# Side-chain swaps in a minibinder against a Bacteroidota AraC-family transcriptional regulator

Target sequence: MKPLLEKIDPVFGSSFAIREFTDLDPVHKPFWHFHPEYEIVYISKGKGKRHIGNHISYYEDGDLIFLGPNLPHLGFTEGHFKDQVEIVVQMKEDFLGKDFLKAPELREVHHLFERSRKGIIFHGQTREWAGAQLRAMAHMEPFDRLMELIKVLRVLGQTDEYRSLNADGFAFEVQAQHLERIQEVYEYVEANFQQEVTLDEVSRRVNMTVPAFCRYFKRLTGKTFTHFVNEVRVAQACQLLSDEHLSIAAVSYDSGFNNLSHFNKQFRLVVGTSPRAFRQNLRKIVE

Starting minibinder: SKETQRFDPEKAIELYRKYKAQGGDPAEDGLKDIDEDLKDLMEQLEEQGYTEEQKEEIKKTFEEEEAIYEKSLYALEENPEEAKEELKEMARQ

Co-folded model of the target and the binder:
């Protein structure tokens, strides 16, 4: 099975992504994927399989995994263990600027990022301490969350309680040739989604015919280009809906949709409810 | 434009071998996906407001490219060495 490119967005107000999953969340089918972000996965308990690049192994009582960019992997949990928590942190190498890892105080973090390119796992007191911090981070406000991430990265960089998975095998090298093109597409969409983003223009930017681009994008990401653009626009719409002064029509337009009927359809497909119902649920939470 | 992507027979052979090595069936899987790929293409063109004339022109390009791809997959599956020479000749044109 070919790995699919996953699009990762930072959480609102943060320069990186953090997600928490519990045994109360729906079980998602694992999919074989990759992304340019570094990834930390903490699993508090239970057993499961690691499938990372060409590496296969198992964990018996929780796990702490660090993955470098573009390393194909499956989800690391299967089924539900009571009170199991999974924390996923994802960041680009330059999430705090192009040169932040060159600071002398961050030398060990830079070395950690280099080691993570082959996949690494942590054990012992390092796993226990970092796991506790990662769980706490999921509930911190954005500034404290960032400071805690940097502290966790420093500890992970200093510890000798780790093992390399050597997961950067032959399959990883073959995937690299596709990454420049898709990264250009993602950057273009992220910069321009509020305006017209045509198949002609994106295809031209990557030197492909429109049919070739559509096949390429679907096979690499598992979704059509227009569906991806609509997802990006709907994500922006969700943020704008928290502003009670914006009409639904204004939210639609400011998110890059050019008619309200299409916006309502796409919002329901992506979110599962109407924009109005979504806004009303936000009001209930604030009550 | 001078940067328009062209069919690359060496790349096609490489992708075929990679896909086959991963347990795929390039000929069968490629044919099975043609209708899905066309449907996805036409839906995206419609969503972006392309005219019927524009959609037909792009559909023609799709059909030309799929015919070449389909022929390449069958040839590589049935007679890999002969297919390599045929793909190289097509690239020269």
């Amino acid at each position: 099975m070919k790995p699919l490119l996953e699009k990762i967005d930072p959480v609102f107000g943060s320069s990186f992504a953090i997600r928490e999953f519990t045994d109360l969340d729906p079980v998602h089918k694992p999919f074989w994927h990759f992304h340019p972000e570094y990834e930390i996965v903490y699993i508090s308990k239970g057993k499961g399989k690691r499938h990372i690049g060409n590496h296969i192994s198992y964990y018996e009582d929780g796990d702490l995994i660090f993955l470098g960019p573009n390393l194909p992997h499956l989800g690391f949990t299967e089924g539900h263990f009571k009170d199991q928590v999974e924390i996923v942190v994802q960041m680009k190498e330059d999430f705090l600027g192009k040169d932040f890892l060159k600071a002398p105080e961050l030398r060990e973090v830079h070395h950690l990022f280099e080691r993570s390119r082959k996949g690494i796992i942590f054990h012992g007191q390092t796993r226990e301490w970092a796991g506790a911090q990662l769980r706490a981070m999921a509930h911190m406000e954005p500034f404290d969350r960032l400071m805690e991430l940097i502290k966790v990265l420093r500890v992970l960089g200093q510890t000798d309680e780790y093992r390399s998975l050597n997961a950067d095998g032959f399959a990883f090298e073959v995937q690299a040739q596709h990454l420049e093109r898709i990264q250009e597409v993602y950057e273009y969409v992220e910069a321009n989604f509020q305006q017209e983003v045509t198949l002609d223009e994106v295809s031209r930017r990557v030197n492909m015919t429109v049919p070739a681009f559509c096949r390429y994008f679907k096979r690499l990401t598992g979704k059509t280009f227009t569906h991806f653009v609509n997802e990006v626009r709907v994500a922006q719409a969700c943020q704008l809906l928290s502003d009670e002064h914006l009409s639904i029509a204004a939210v639609s337009y400011d998110s890059g949709f050019n008619n309200l009927s299409h916006f309502n359809k796409q919002f329901r497909l992506v979110v599962g409810t109407s924009p109005r119902a979504f806004r009303q649920n936000l009001r209930k939470i604030v009550e | 434009s001078k940067e328009t992507q062209r069919f690359d027979p060496e790349k096609a052979i490489e992708l075929y071998r990679k896909y086959k090595a991963q347990g795929g069936d390039p000929a069968e899987d490629g044919l099975k996906d043609i209708d899905e790929d066309l449907k996805d293409l036409m839906e995206q063109l419609e969503e972006q407001g392309y005219t019927e004339e524009q959609k037909e022109e792009i559909k023609k390009t799709f059909e030309e490219e799929e015919a070449i791809y389909e022929k390449s997959l069958y040839a590589l599956e049935e007679n890999p060495e002969e297919a390599k020479e045929e793909l190289k000749e097509m690239a020269r044109q």

All structures were modeled, and every effect on binding is a prediction rather than a measurement.

## The N-terminal segment and the loop after helix 2

The first candidate changed glutamine 5 to isoleucine, glutamate 10 to isoleucine, arginine 17 to glutamine and tyrosine 50 to lysine. Gln5 had grazed target Asn207, Tyr50 had packed against and hydrogen-bonded to target Asp200, and the other two lacked stable contacts.

Together, the swaps were predicted to improve binding greatly, and this design became the baseline. Ile5 formed backbone hydrogen bonds with target Asn207 and Thr209 and packed on Met208, while binder residues 3 and 4 joined the same stretch. Ile10 met target Val174 and Arg219, Lys50 formed a salt bridge with Asp200, and Gln17 stayed free. Anchoring the N-terminus and pairing charges may both have helped, though no swap was isolated.

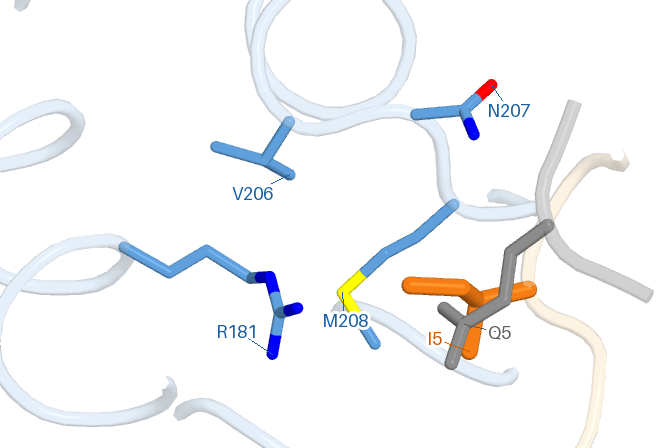
Glutamine 5 to isoleucine near target Arg181, Val206, Asn207 and Met208, with the old side chain gray, the new one orange and target residues blue. Dashes in these pictures mark polar contacts in a single prediction; some don't hold up in repeat predictions, and the text doesn't count them.

The next candidate changed lysine 50 to leucine, at the salt bridge with target Asp200. Predicted binding strength was far lower than for the baseline, and no reliable pose emerged. Unlike tyrosine or lysine, leucine cannot donate a side-chain hydrogen bond, which likely left the carboxylate without a partner.

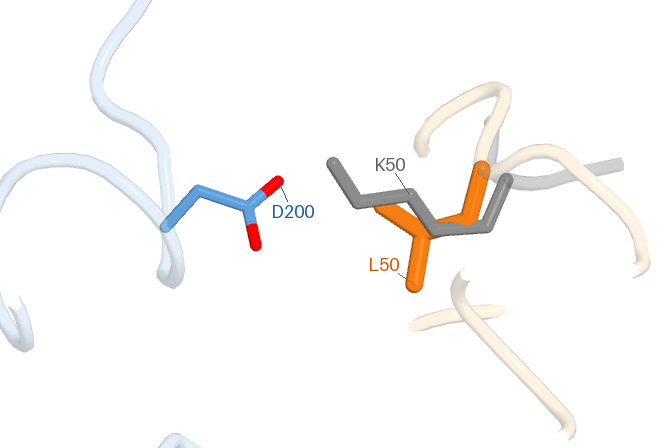
Lysine 50 to leucine, overlaid on the baseline pose beside target Asp200.

## Contacts around target Thr209 and Thr226

One candidate combined phenylalanine 7 to leucine, glutamate 14 to alanine, glutamate 65 to alanine and arginine 92 to leucine. Phe7 and Arg92 had only brushed the target, whereas Glu14 had paired with target Lys2 and Glu65 had hydrogen-bonded to target Thr209 and the Ala212 backbone. The predicted result was a sharp deterioration in binding, with no dependable pose. Removing both carboxylates was a plausible, unproven cause.

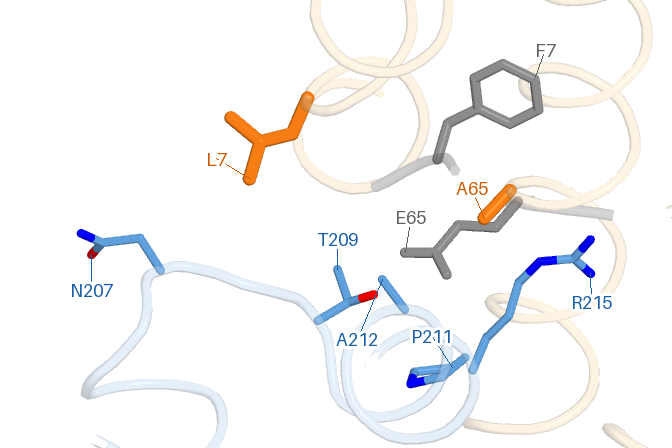
Glutamate 65 to alanine and phenylalanine 7 to leucine, with target Asn207, Thr209, Pro211, Ala212 and Arg215.

Another changed glutamate 3 to arginine, glutamate 47 to aspartate, glutamate 65 to aspartate and alanine 91 to isoleucine. Glu3 had bonded through its backbone to target Asn207, Glu47 had bonded to Asn230 and His262, and Glu65 to Thr209 and Ala212; Ala91 had skimmed target Val174 and Gln177.

These swaps were expected to make a looser binder than the baseline. Arg3 kept the backbone bond, and Ile91 reached target Gln177 and Arg181. However, Asp47 lost both hydrogen bonds and Asp65 retained only Thr209, suggesting that the shorter acids lacked the necessary reach.

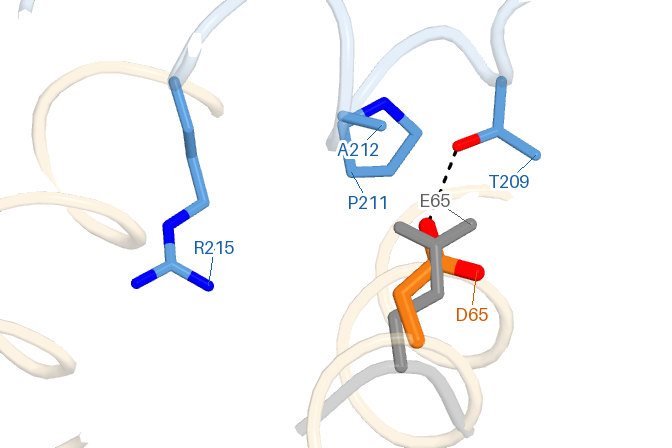
Glutamate 65 to aspartate, with target Thr209, Pro211, Ala212 and Arg215.

A further candidate changed threonine 4 to histidine, isoleucine 5 to threonine, glutamine 44 to asparagine and glutamate 47 to threonine. Thr4 and Ile5 had lain along target Met208 and Thr209, Gln44 had bonded to the backbone of target Phe225 and Thr226, and Glu47 to Asn230 and His262. The set was predicted to impair binding severely, and the model could not place the binder with confidence. Shorter side chains at 44 and 47 may have missed their partners, but the N-terminal swaps could also have contributed.

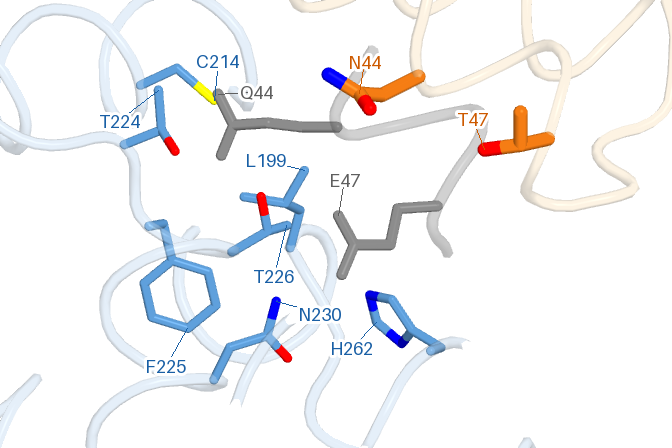
Glutamine 44 to asparagine and glutamate 47 to threonine on the baseline pose, near target Thr224, Phe225, Thr226, Asn230 and His262.

## The basic patch and its surroundings

Aspartate 40 to asparagine altered a residue that had paired with target Lys218 and packed on Thr224. Predicted binding strength seemed level with the baseline, which was retained. Asn40 kept the packing without the salt bridge, so that charge pair appeared dispensable.

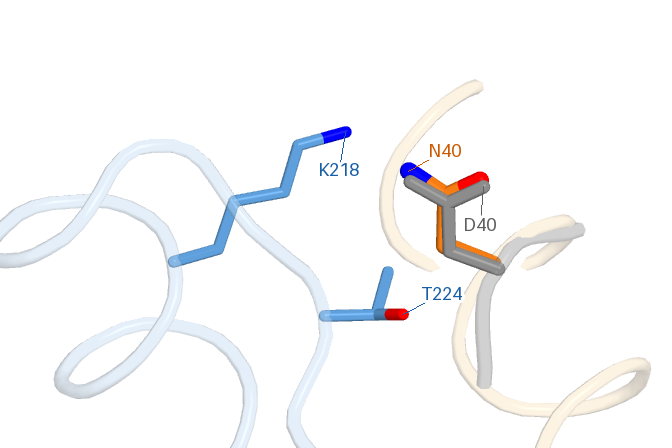
Aspartate 40 to asparagine, with target Lys218 and Thr224.

The next candidate combined isoleucine 5 to valine, glutamate 14 to tryptophan, isoleucine 34 to aspartate and glutamate 65 to phenylalanine. The original residues had contacted target residues 207–209, Lys2, Arg215, and Thr209 and Ala212, respectively. In the prediction, binding deteriorated markedly and no trustworthy pose was found. Bulky aromatics may have suited the two polar sites poorly, although the effects could not be separated.

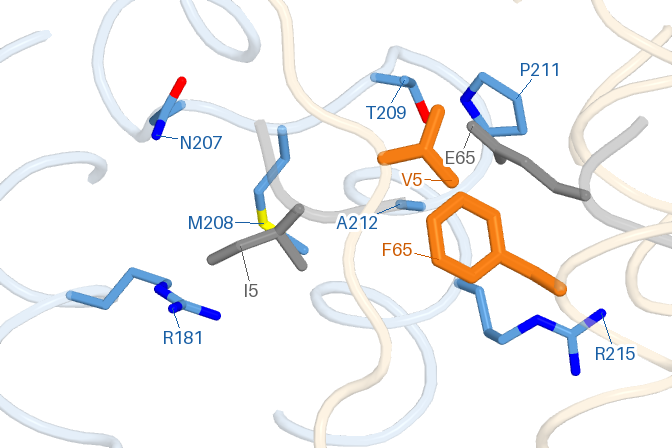
Isoleucine 5 to valine and glutamate 65 to phenylalanine, with target Arg181, residues 207–209, Pro211, Ala212 and Arg215.

Aspartate 8 to isoleucine replaced a salt-bridge partner of target Arg219. As modeled, it made the binder much looser than the baseline. Ile8 found no lasting contact, and the N-terminus rearranged, with Glu3 trading its backbone bond for a salt bridge to target Arg181 and Thr4 losing its packing. Asp8 therefore seemed to help position the whole segment.

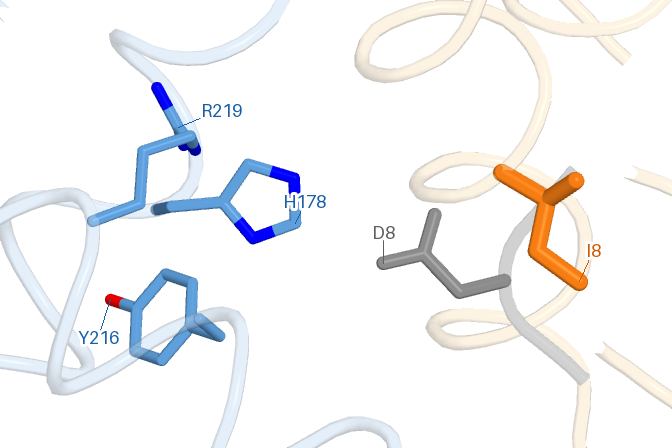
Aspartate 8 to isoleucine, with target His178, Tyr216 and Arg219.

Aspartate 37 to valine changed a helix 2 residue that had both packed against and formed a salt bridge with target Arg215. The swap was predicted to weaken binding substantially. Val37 still touched the arginine but could not balance its charge, so packing alone appeared insufficient. Valine's low helix propensity may have added to the cost.

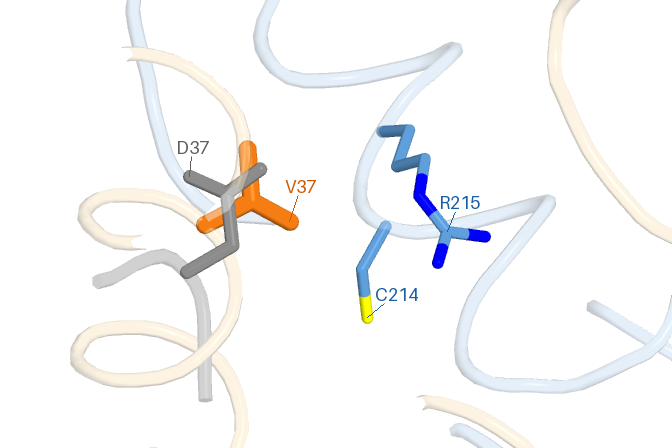
Aspartate 37 to valine, with target Cys214 and Arg215.

## The chain ends and helix 1

Glutamine 93 to methionine altered the binder's C-terminal residue, which had no persistent target contact. Computed binding strength was about level with the baseline, and the swap was not kept. Met93 also stayed clear of the target, which presumably explained the lack of effect.

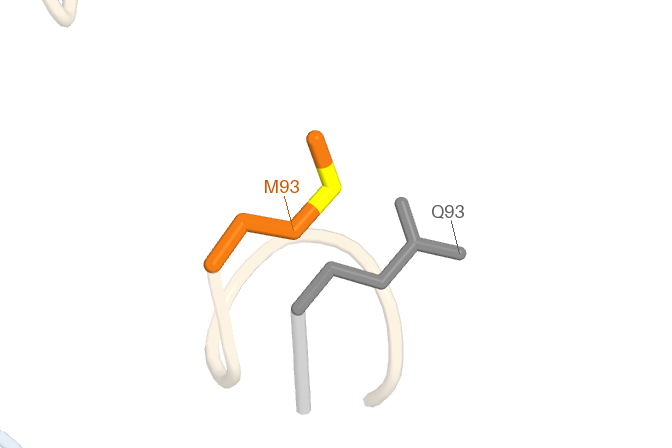
Glutamine 93 to methionine, with no target residue close enough to draw.

Another candidate combined isoleucine 5 to leucine, aspartate 8 to isoleucine, isoleucine 10 to glutamate and isoleucine 34 to valine. Ile5 had lain along target residues 207–209, Asp8 had paired with Arg219, Ile10 had packed on Val174 and Arg219, and Ile34 on Arg215.

The upshot was that predicted binding deteriorated. Leu5 and Ile8 made no stable contacts, while Glu10 and Val34 only grazed target His178 and Arg215, respectively. The N-terminal segment had apparently slipped again, but the contacts did not explain why the loss was milder than with Ile8 alone.

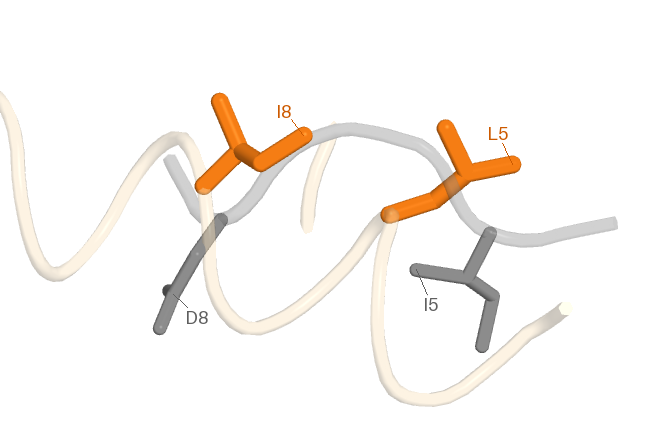
Isoleucine 5 to leucine and aspartate 8 to isoleucine, with the baseline binder overlaid on the new pose and no target residue close enough to draw.

Glutamate 3 to aspartate shortened a residue whose backbone had bonded to target Asn207. This was expected to leave the binder neither tighter nor looser, and the baseline stood. Asp3 kept the bond, as Arg3 had, consistent with a contact that depended on the main chain.

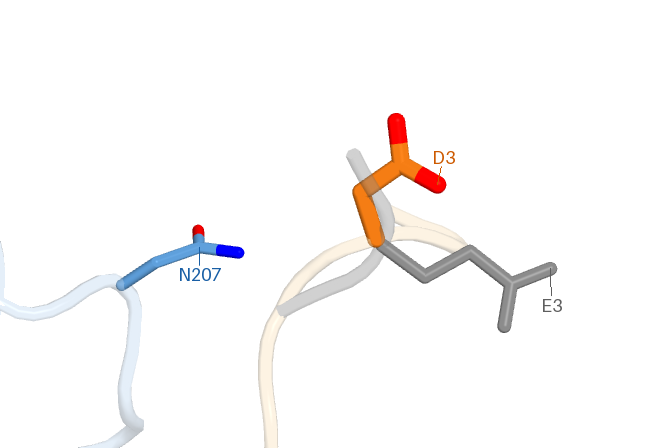
Glutamate 3 to aspartate, with target Asn207.

Lysine 11 to tyrosine changed a helix 1 residue that had packed on target Arg219. It was predicted to improve binding, and the variant became the baseline. Tyr11 packed against both Arg215 and Arg219, although Ile10 lost its contact with target Val174. The swap likely removed repulsion between like charges and offered the arginines a flat aromatic surface.

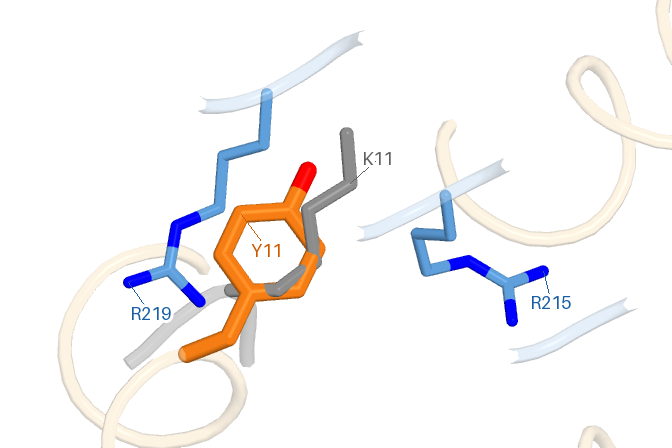
Lysine 11 to tyrosine, with target Arg215 and Arg219.

## The end of helix 2

A candidate combined glutamate 3 to proline, glutamine 44 to alanine, glutamate 47 to lysine and glutamine 48 to arginine. The originals had hydrogen-bonded, respectively, to target Asn207, the Phe225 and Thr226 backbone, Asn230 and His262, and the Val197 and Leu199 backbone. Predicted binding strength fell far below the baseline, with no credible pose. The helix 2 swaps may have dismantled a polar network, while proline removed a backbone donor; their shares remained unknown.

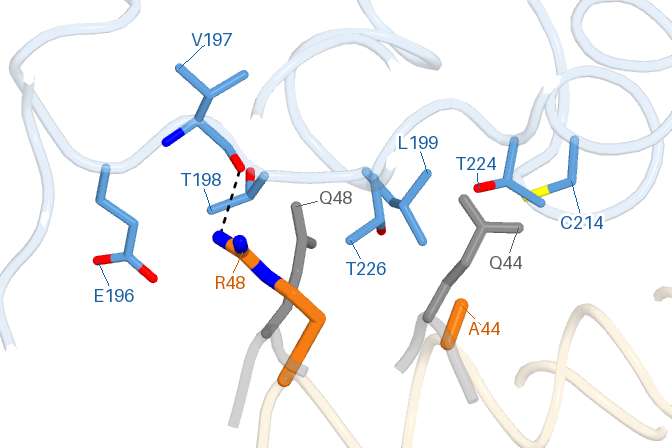
Glutamine 48 to arginine and glutamine 44 to alanine, with target residues 196–199, Cys214, Thr224 and Thr226.

## What the target favors

The best design carried Ile5, Ile10, Gln17, Lys50 and Tyr11. It had a confidently modeled interface and was predicted to bind far better than the starting design.

Final sequence: SKETIRFDPIYAIELYQKYKAQGGDPAEDGLKDIDEDLKDLMEQLEEQGKTEEQKEEIKKTFEEEEAIYEKSLYALEENPEEAKEELKEMARQ

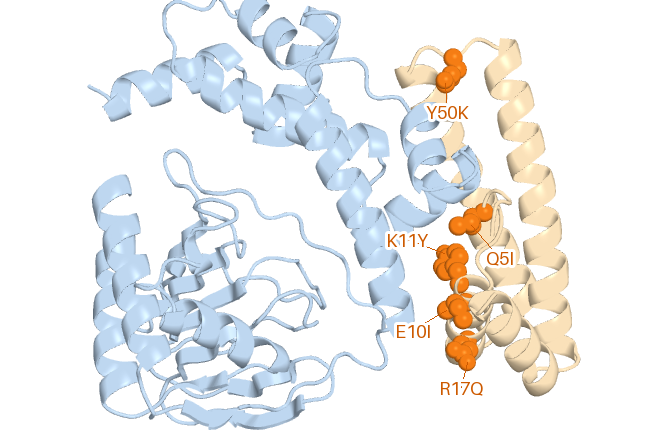
The final complex, with the target pale blue, the binder pale orange and side chains differing from the start as orange spheres.

Single swaps gave the clearest guidance. The predictions favor acids at binder positions 8 and 37 and an aromatic ring at 11, all facing target Arg215 or Arg219, and lysine at 50 opposite target Asp200. They argue against aliphatic replacements at 8, 37 and 50, whereas conservative swaps at 3 and 40 and methionine at 93 were tolerated.

Less directly, the predictions favor Ile5 in a segment lying along target residues 207–209, and long polar side chains at Gln44, Glu47, Gln48 and Glu65, where shortening or replacement always accompanied a predicted loss. Binder Leu41, Ile58, Thr61 and Phe62 packed around target Pro211 and were never varied. Overall, the models favor preserving that nonpolar patch and surrounding it with well-matched charges and hydrogen bonds.